The target was a protein from rice (Oryza) with a ubiquitin-like protease family domain, and the sequence used may be just that domain. The site lay across a helix, a short strand and the neighboring loops, where many charged side chains mingle with a few aromatic and aliphatic ones. The binder was a 66-residue helical miniprotein.

Target sequence: MKKPVAYLNPCRISKPNHTYTLDEKKLPEHIKAMSSEERKAYVAQRHHEKVLDVATYVAIALESTQDKECVYAPYAFDDHWIVFLLYPKYNEVIVLDSLDKDSNTYQEFLRILDLAFKRYYQRGGQRKNSRERIFVRNKWPCHKQPVGTVLCGYYYCEFLRVNGKYCANYDELPKFPI

Starting binder: NNSFSKEERIERKRLMIRADIEQIEYYLKQIEKEGDDSEEAEYYREQIKFLIENIEFLRKRIKKLQ

Modelled complex:
């Protein structure tokens, strides 16, 4: 069966993949010896390294999927899923969030995507415009789940079922019923 | 296969324009939150410029289809 879009692996891009925190109750020995300022710097450096690792994964995945205009990025954080539609040729990202969460909750991932797109272009990736930063649309109409439900996995699967048909070609981007 | 009629192509472009307008309104609110001099406000202004250009492009395409 021919797939209309490419996919990122959700397990490689989720929020734990690009965040780092210390468990105060299980500190490693070399961390126990650090001052408060040294711990802050250590956490920031480890966090930054994880951000770069995810950006590198995304850039490599974009290189291997150049035959598709759209790349699906299912993104998990907390107990919710969001789908990002990546259009590398257009330096554009569309955010499909069934709960309309505030963009601050995924702002770091958007920065990761911007870095990944830049790396992809630096390595010869195709693009049709010269925008310096990714163009983000997070006010795209999509199917919304009822407030208070635990069915976000169902809406995630429905996003993939419906959007895959219509999102494969940038010029055919539809408005979905609300 | 999605072969759209002329009227459907026009309606999809109009919906896209509405989405772009809503996106501009969102970014203007973010500029108020971050302050005019912030790095984030500069990014949002750049995105607003692209949205305005896209709206103008879509309006021209609709005229050609009519």

All structures and effects on binding described here were computed, not measured, and may be mistaken. Each round edited the best design so far, called the reference, and was judged against it. Residues numbered up to 66 belong to the binder, and all higher numbers to the target.

Round 1 made Y26->R + Q47->K, one edit in each of the binder's two helices. Neither old residue had definable contacts, because the starting design could not be placed reliably on the target. The calculation disfavored the pair. The edited binder was just as hard to place, so no contact explained the result.

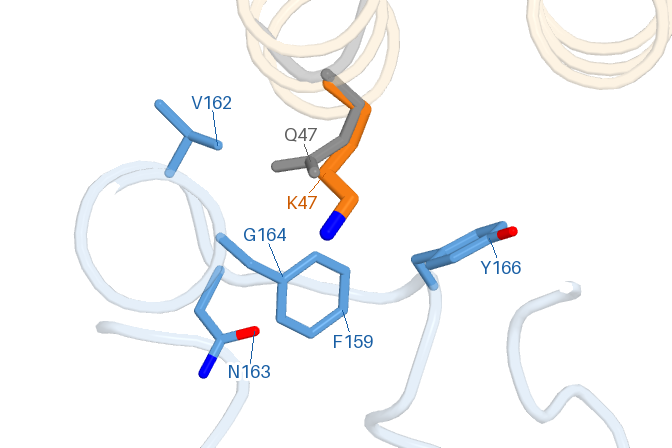
Q47->K near target F159, V162, N163, G164 and Y166, with the old binder laid onto the new pose, the old side chain in gray, the new one in orange and target residues in blue. Throughout, dashed lines are the polar contacts of just the one model drawn; the description keeps to bonds found in a majority of the models.

Round 2 tried A19->M + Y27->R in the first helix, again at positions with no known partners. This variant was also disfavored. Lengthening one side chain and giving the other a positive charge left the pose uncertain, and the starting design remained the reference.

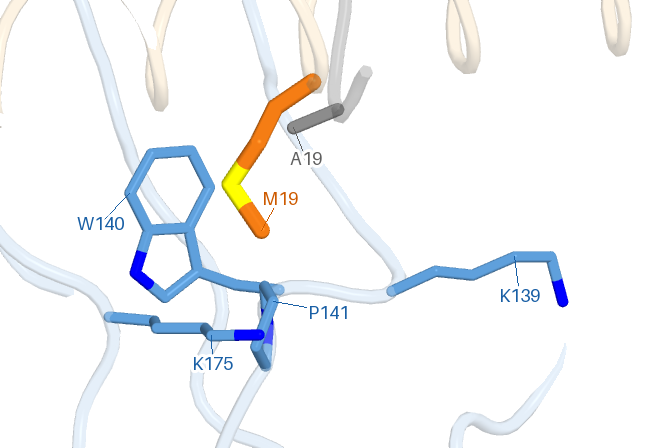
A19->M, with target K139, W140, P141 and K175.

Round 3 made the single edit L51->S in the second helix, where the leucine had no established contact. The calculation strongly favored it, and it became the reference. The binder now took a well-defined pose, with S51 against target F135. Leucine might seem the more natural partner for a phenyl ring, but it probably took up too much room, whereas the small serine could let the helix settle close to the target strand.

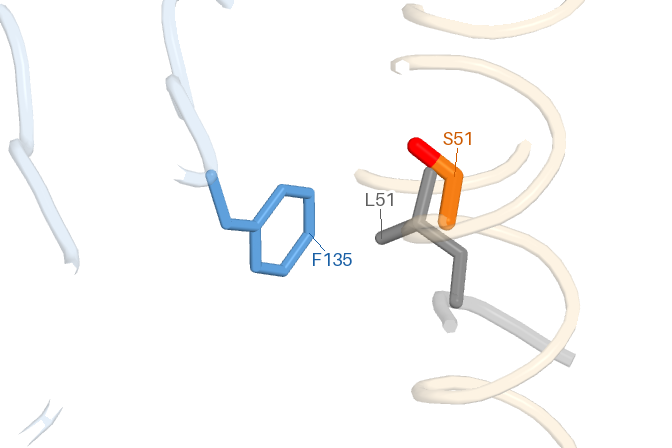
L51->S, with target F135.

In round 4, F50->I replaced a ring that lay against target R131, R133 and F135. The edit was disfavored. Isoleucine kept R131 and F135 but lost R133, as did binder E46. Hydrogen bonds also shifted along the first helix, where Y26 let go of target D102. A flat ring can lie along an arginine side chain, and the shorter, branched isoleucine probably covered this surface less well.

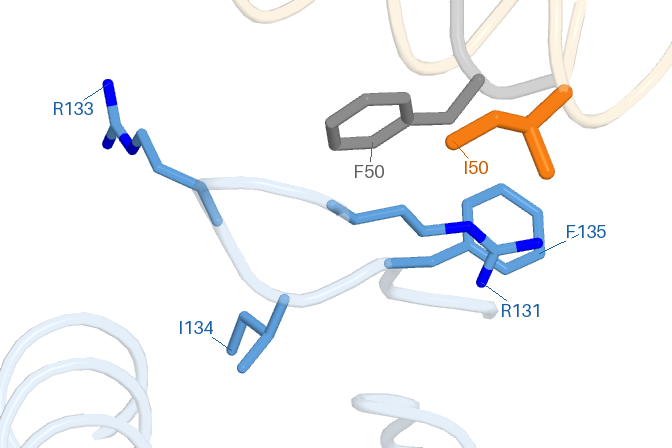
F50->I, with target R131, R133, I134 and F135.

Round 5 introduced Y43->W in the second helix, where the tyrosine touched only target R133. Tryptophan was favored by the calculation and carried forward. It kept R133 and also reached I134 and the target helix at Q107, L110, R111 and D114. The larger indole appeared to span the gap between helix and loop, meeting both hydrophobic side chains and the nonpolar stems of polar ones.

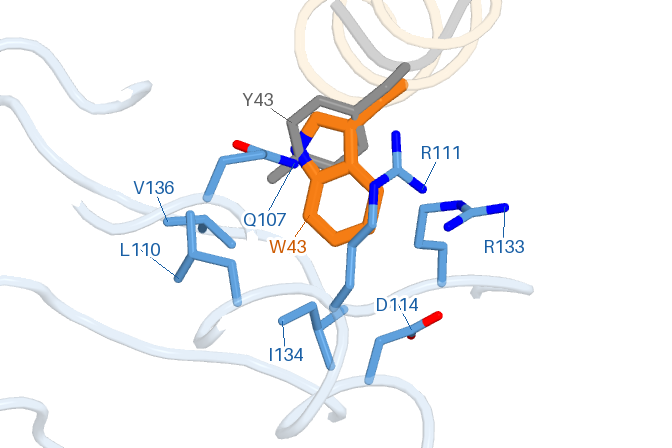
Y43->W, with target Q107, L110, R111, D114, R133 and I134.

Round 6 combined F50->Y + N54->D. The phenylalanine rested on target R131, R133 and F135, and the asparagine on F135. The calculation favored the combination, which became the reference. Y50 preserved the ring's contacts and added hydrogen bonds to the backbone of E132 and R133. D54 stayed against F135 and formed a salt bridge with R137, while binder E42 gained one with R133. Both edits added a polar interaction with little change of shape, and either or both could have accounted for the gain.

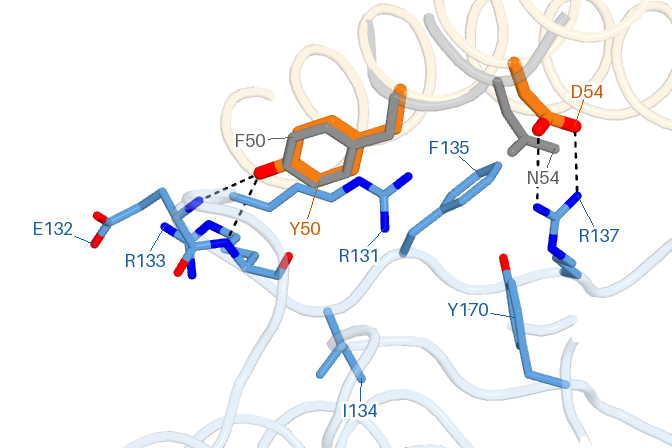
F50->Y + N54->D, with target R131, E132, R133, F135 and R137.

Round 7 made A19->T + E46->T. The alanine touched target K139, and the glutamate lay along R133 and formed a salt bridge with it. This pair was favored too, and both threonines were retained. T19 still met K139, and T46 still met R133, though without the salt bridge. Elsewhere, binder F4 came against target E172, and binder R12 gained contact with D171 and a hydrogen bond to the Y170 backbone. The benefit may have come from this better seating of the binder's N-terminal end, but it could not be assigned to either threonine.

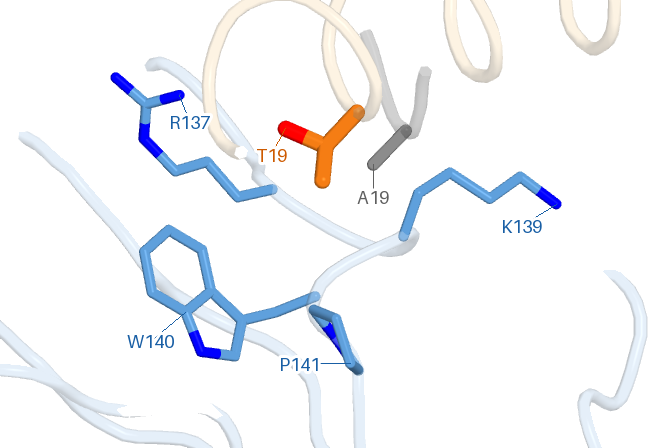
A19->T, with target R137, K139, W140 and P141.

Round 8 tested D54->W, replacing the aspartate that touched target F135 and paired with R137. It was strongly disfavored by the calculation. The indole lay against R137 and Y170, but the salt bridge and the F135 contact were gone, and binder R12 lost its hold on the Y170 backbone and the surface of D171. New salt bridges from binder R9 and R61 to target E172 and D171 did not compensate. The bulky, neutral ring probably both removed a useful charge and disturbed the fit beside this loop.

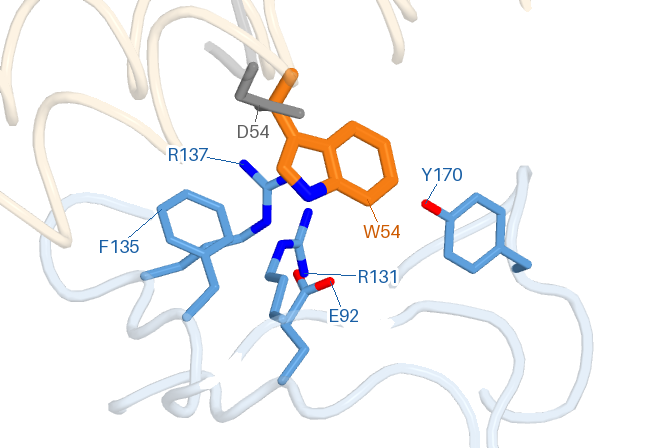
D54->W, with target F135, R137 and Y170.

Round 9 shortened two side chains with R12->N + Q47->N. The arginine lay against target D171 and hydrogen-bonded to the backbone of Y170, D171 and L173. The glutamine touched V136 and bonded to the backbone of I134 and V136. The calculation disfavored the variant. N12 only grazed L173 and P174, and N47 kept just the bond to V136. Asparagine can also form hydrogen bonds, but it seemed to lack the reach at both positions, and the two losses could not be weighed separately.

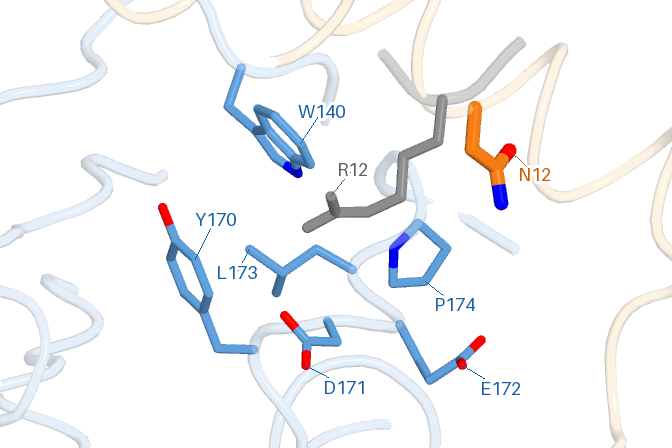
R12->N, with target Y170, D171, L173 and P174.

In round 10 the edits were Y44->A + Q47->L. The tyrosine only brushed target S103 and N104, while the glutamine held the backbone of I134 and V136. The result was disfavored. A44 had no lasting contact, and L47 lay against F135 and V136 without hydrogen bonds. Binder W43 also lost D114, and T46 lost R133. Leucine may have covered backbone groups that it could not satisfy, although removing the tyrosine could also have contributed.

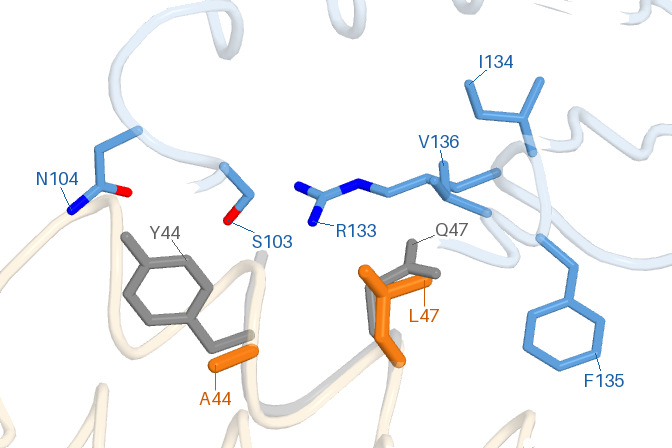
Y44->A + Q47->L, with target S103, N104, I134, F135 and V136.

Round 11 reversed a charge in the first helix with E22->R, where the glutamate lay against target K139. The calculation was essentially indifferent, and the reference kept its glutamate. Arginine touched the same lysine. Since the glutamate had made no salt bridge there, the contact probably depended more on the side chain's stem than on its charge.

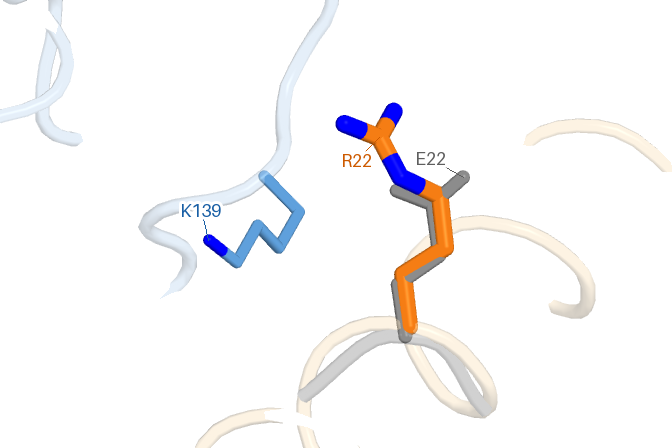
E22->R, with target K139.

Round 12 made N2->G in the binder's N-terminal loop, where the asparagine had only a glancing contact with target D171 and E172. This was neither favored nor disfavored, and the edit was not kept. Glycine made no persistent contact, which suggested that the asparagine had contributed little.

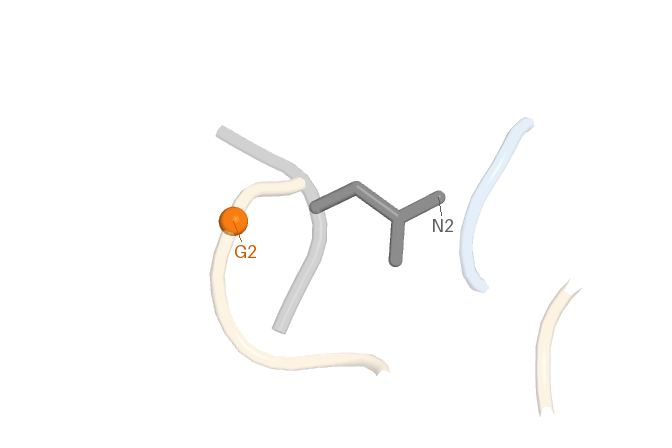
N2->G, with the old binder laid onto the new pose and no target residue close enough to be drawn.

Round 13 applied S51->P to the serine resting against target F135. The calculation strongly disfavored proline. It still touched F135, but the first helix changed its contacts: binder L15 left P141, and R12 lost its bond to the Y170 backbone and its close fit against D171. Proline lacks the amide hydrogen needed within a helix, so it probably distorted the second helix and affected the seating of the first. Small size alone did not seem to be enough here.

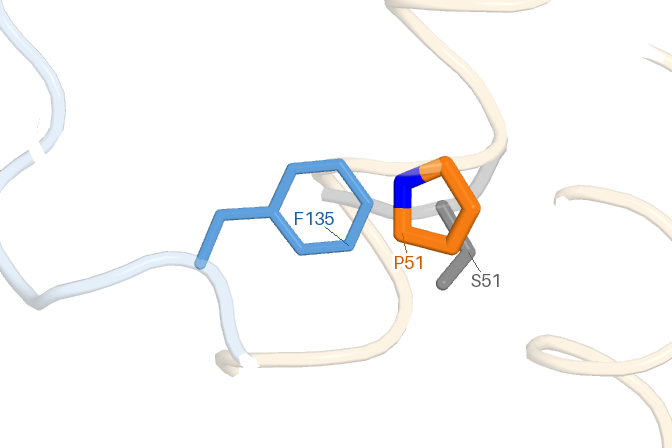
S51->P, with target F135.

Round 14 paired F4->I + D54->Y. The phenylalanine lay against target E172, and the aspartate touched F135 and formed the salt bridge with R137. The pair was disfavored by the calculation. I4 made no stable contact. Y54 met F135 and R137 and hydrogen-bonded to Y170, but it could not form the salt bridge, and binder R12 again loosened from Y170 and D171. This resembled the effect of tryptophan at 54, though the loss of F4 may have shared the cost.

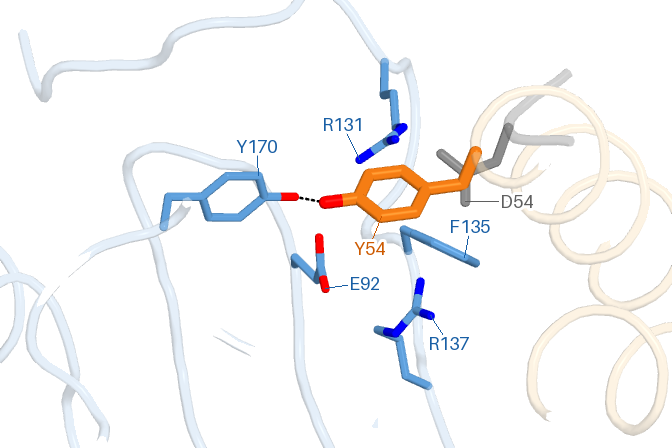
D54->Y, with target F135, R137 and Y170.

Round 15 made Q47->Y + D54->V, changing the glutamine bonded to the backbone of target I134 and V136 and the aspartate paired with R137. The calculation strongly disfavored this combination. Y47 touched V136 and V54 touched F135, but neither kept the polar interactions. Binder R12 loosened as before, and Y26 lost its bond to D102. Both edits gave up specific pairing for simple contact, a likely reason for the drop, although their shares were unknown.

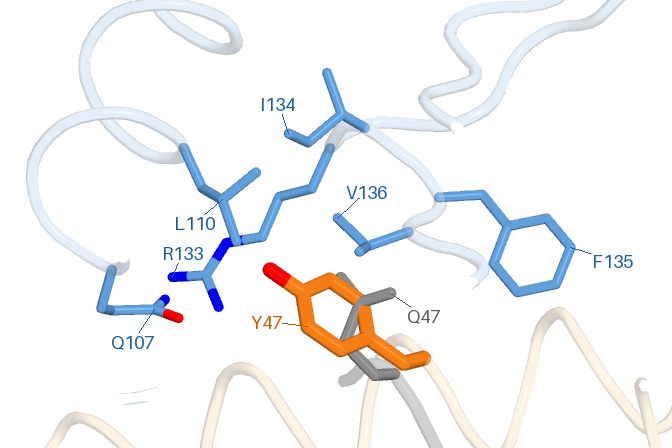
Q47->Y, with target I134, F135 and V136.

Round 16 tried Q30->L + W43->R. The glutamine made only slight contact with target D102, whereas the tryptophan lay against Q107, L110, R111, D114, R133 and I134. These edits were disfavored. L30 had no regular partner, and R43 merely skimmed Q107 and R133, while binder T46 and R12 lost contacts as well. Losing the indole was the likelier cause, since a flexible cation would fit poorly between R111 and R133, but that edit was not tested alone.

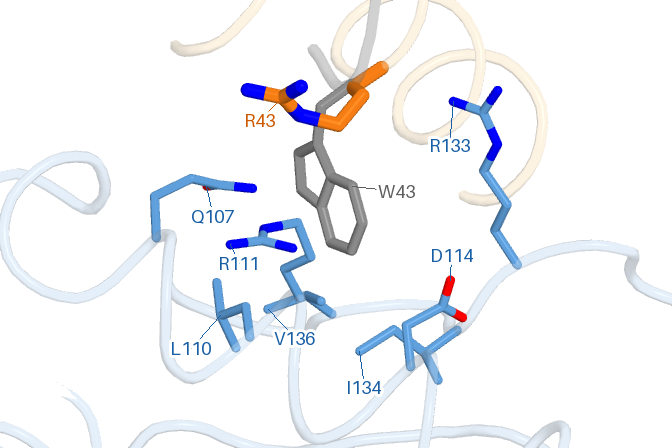
W43->R, with target Q107, L110, R111, D114, R133 and I134.

The best design overall was the reference set in round 7, carrying A19->T + Y43->W + E46->T + F50->Y + L51->S + N54->D. The calculation strongly favored it over the start and modelled its interface with confidence.

Final binder: NNSFSKEERIERKRLMIRTDIEQIEYYLKQIEKEGDDSEEAEWYRTQIKYSIEDIEFLRKRIKKLQ

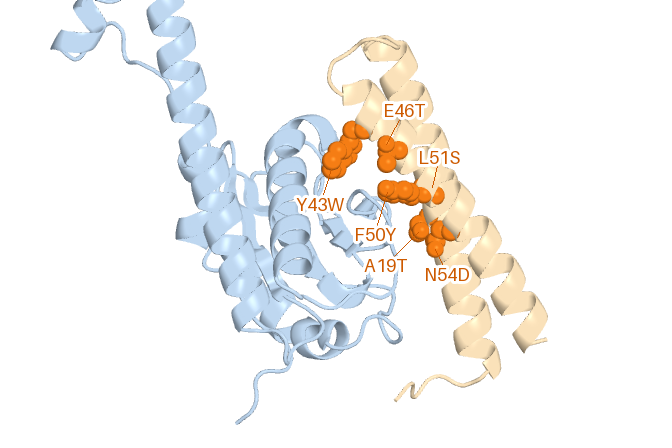
The whole final complex, with the target in pale blue, the binder in pale orange and the side chains that differ from the start as orange spheres.

Against this target, the predictions favored a second helix fitted closely along the stretch from R131 to R137. Binder position 51 did best with a small, helix-compatible serine against F135. Position 43 suited a broad tryptophan between the target helix and I134, and position 50 an aromatic ring beside R131, R133 and F135, with tyrosine adding backbone hydrogen bonds. The favored designs also kept glutamine at 47 to reach the backbone of I134 and V136 and, once introduced, aspartate at 54 to pair with R137, although most of that evidence came from paired edits.

In the first helix, the predictions favored a long hydrogen-bond donor, R12, reaching the target backbone from Y170 to L173. The modelled interface was further supported by binder D20 pairing with R137, Q23 bonding to the backbone of V136 and N138, and Y26 bonding to D102. Positions 2 and 22 tolerated the changes tried. The predictions argued against leucine or proline at 51, isoleucine at 50 and a bulky neutral ring at 54, and more generally against trading well-placed hydrogen bonds and salt bridges for hydrophobic contact alone.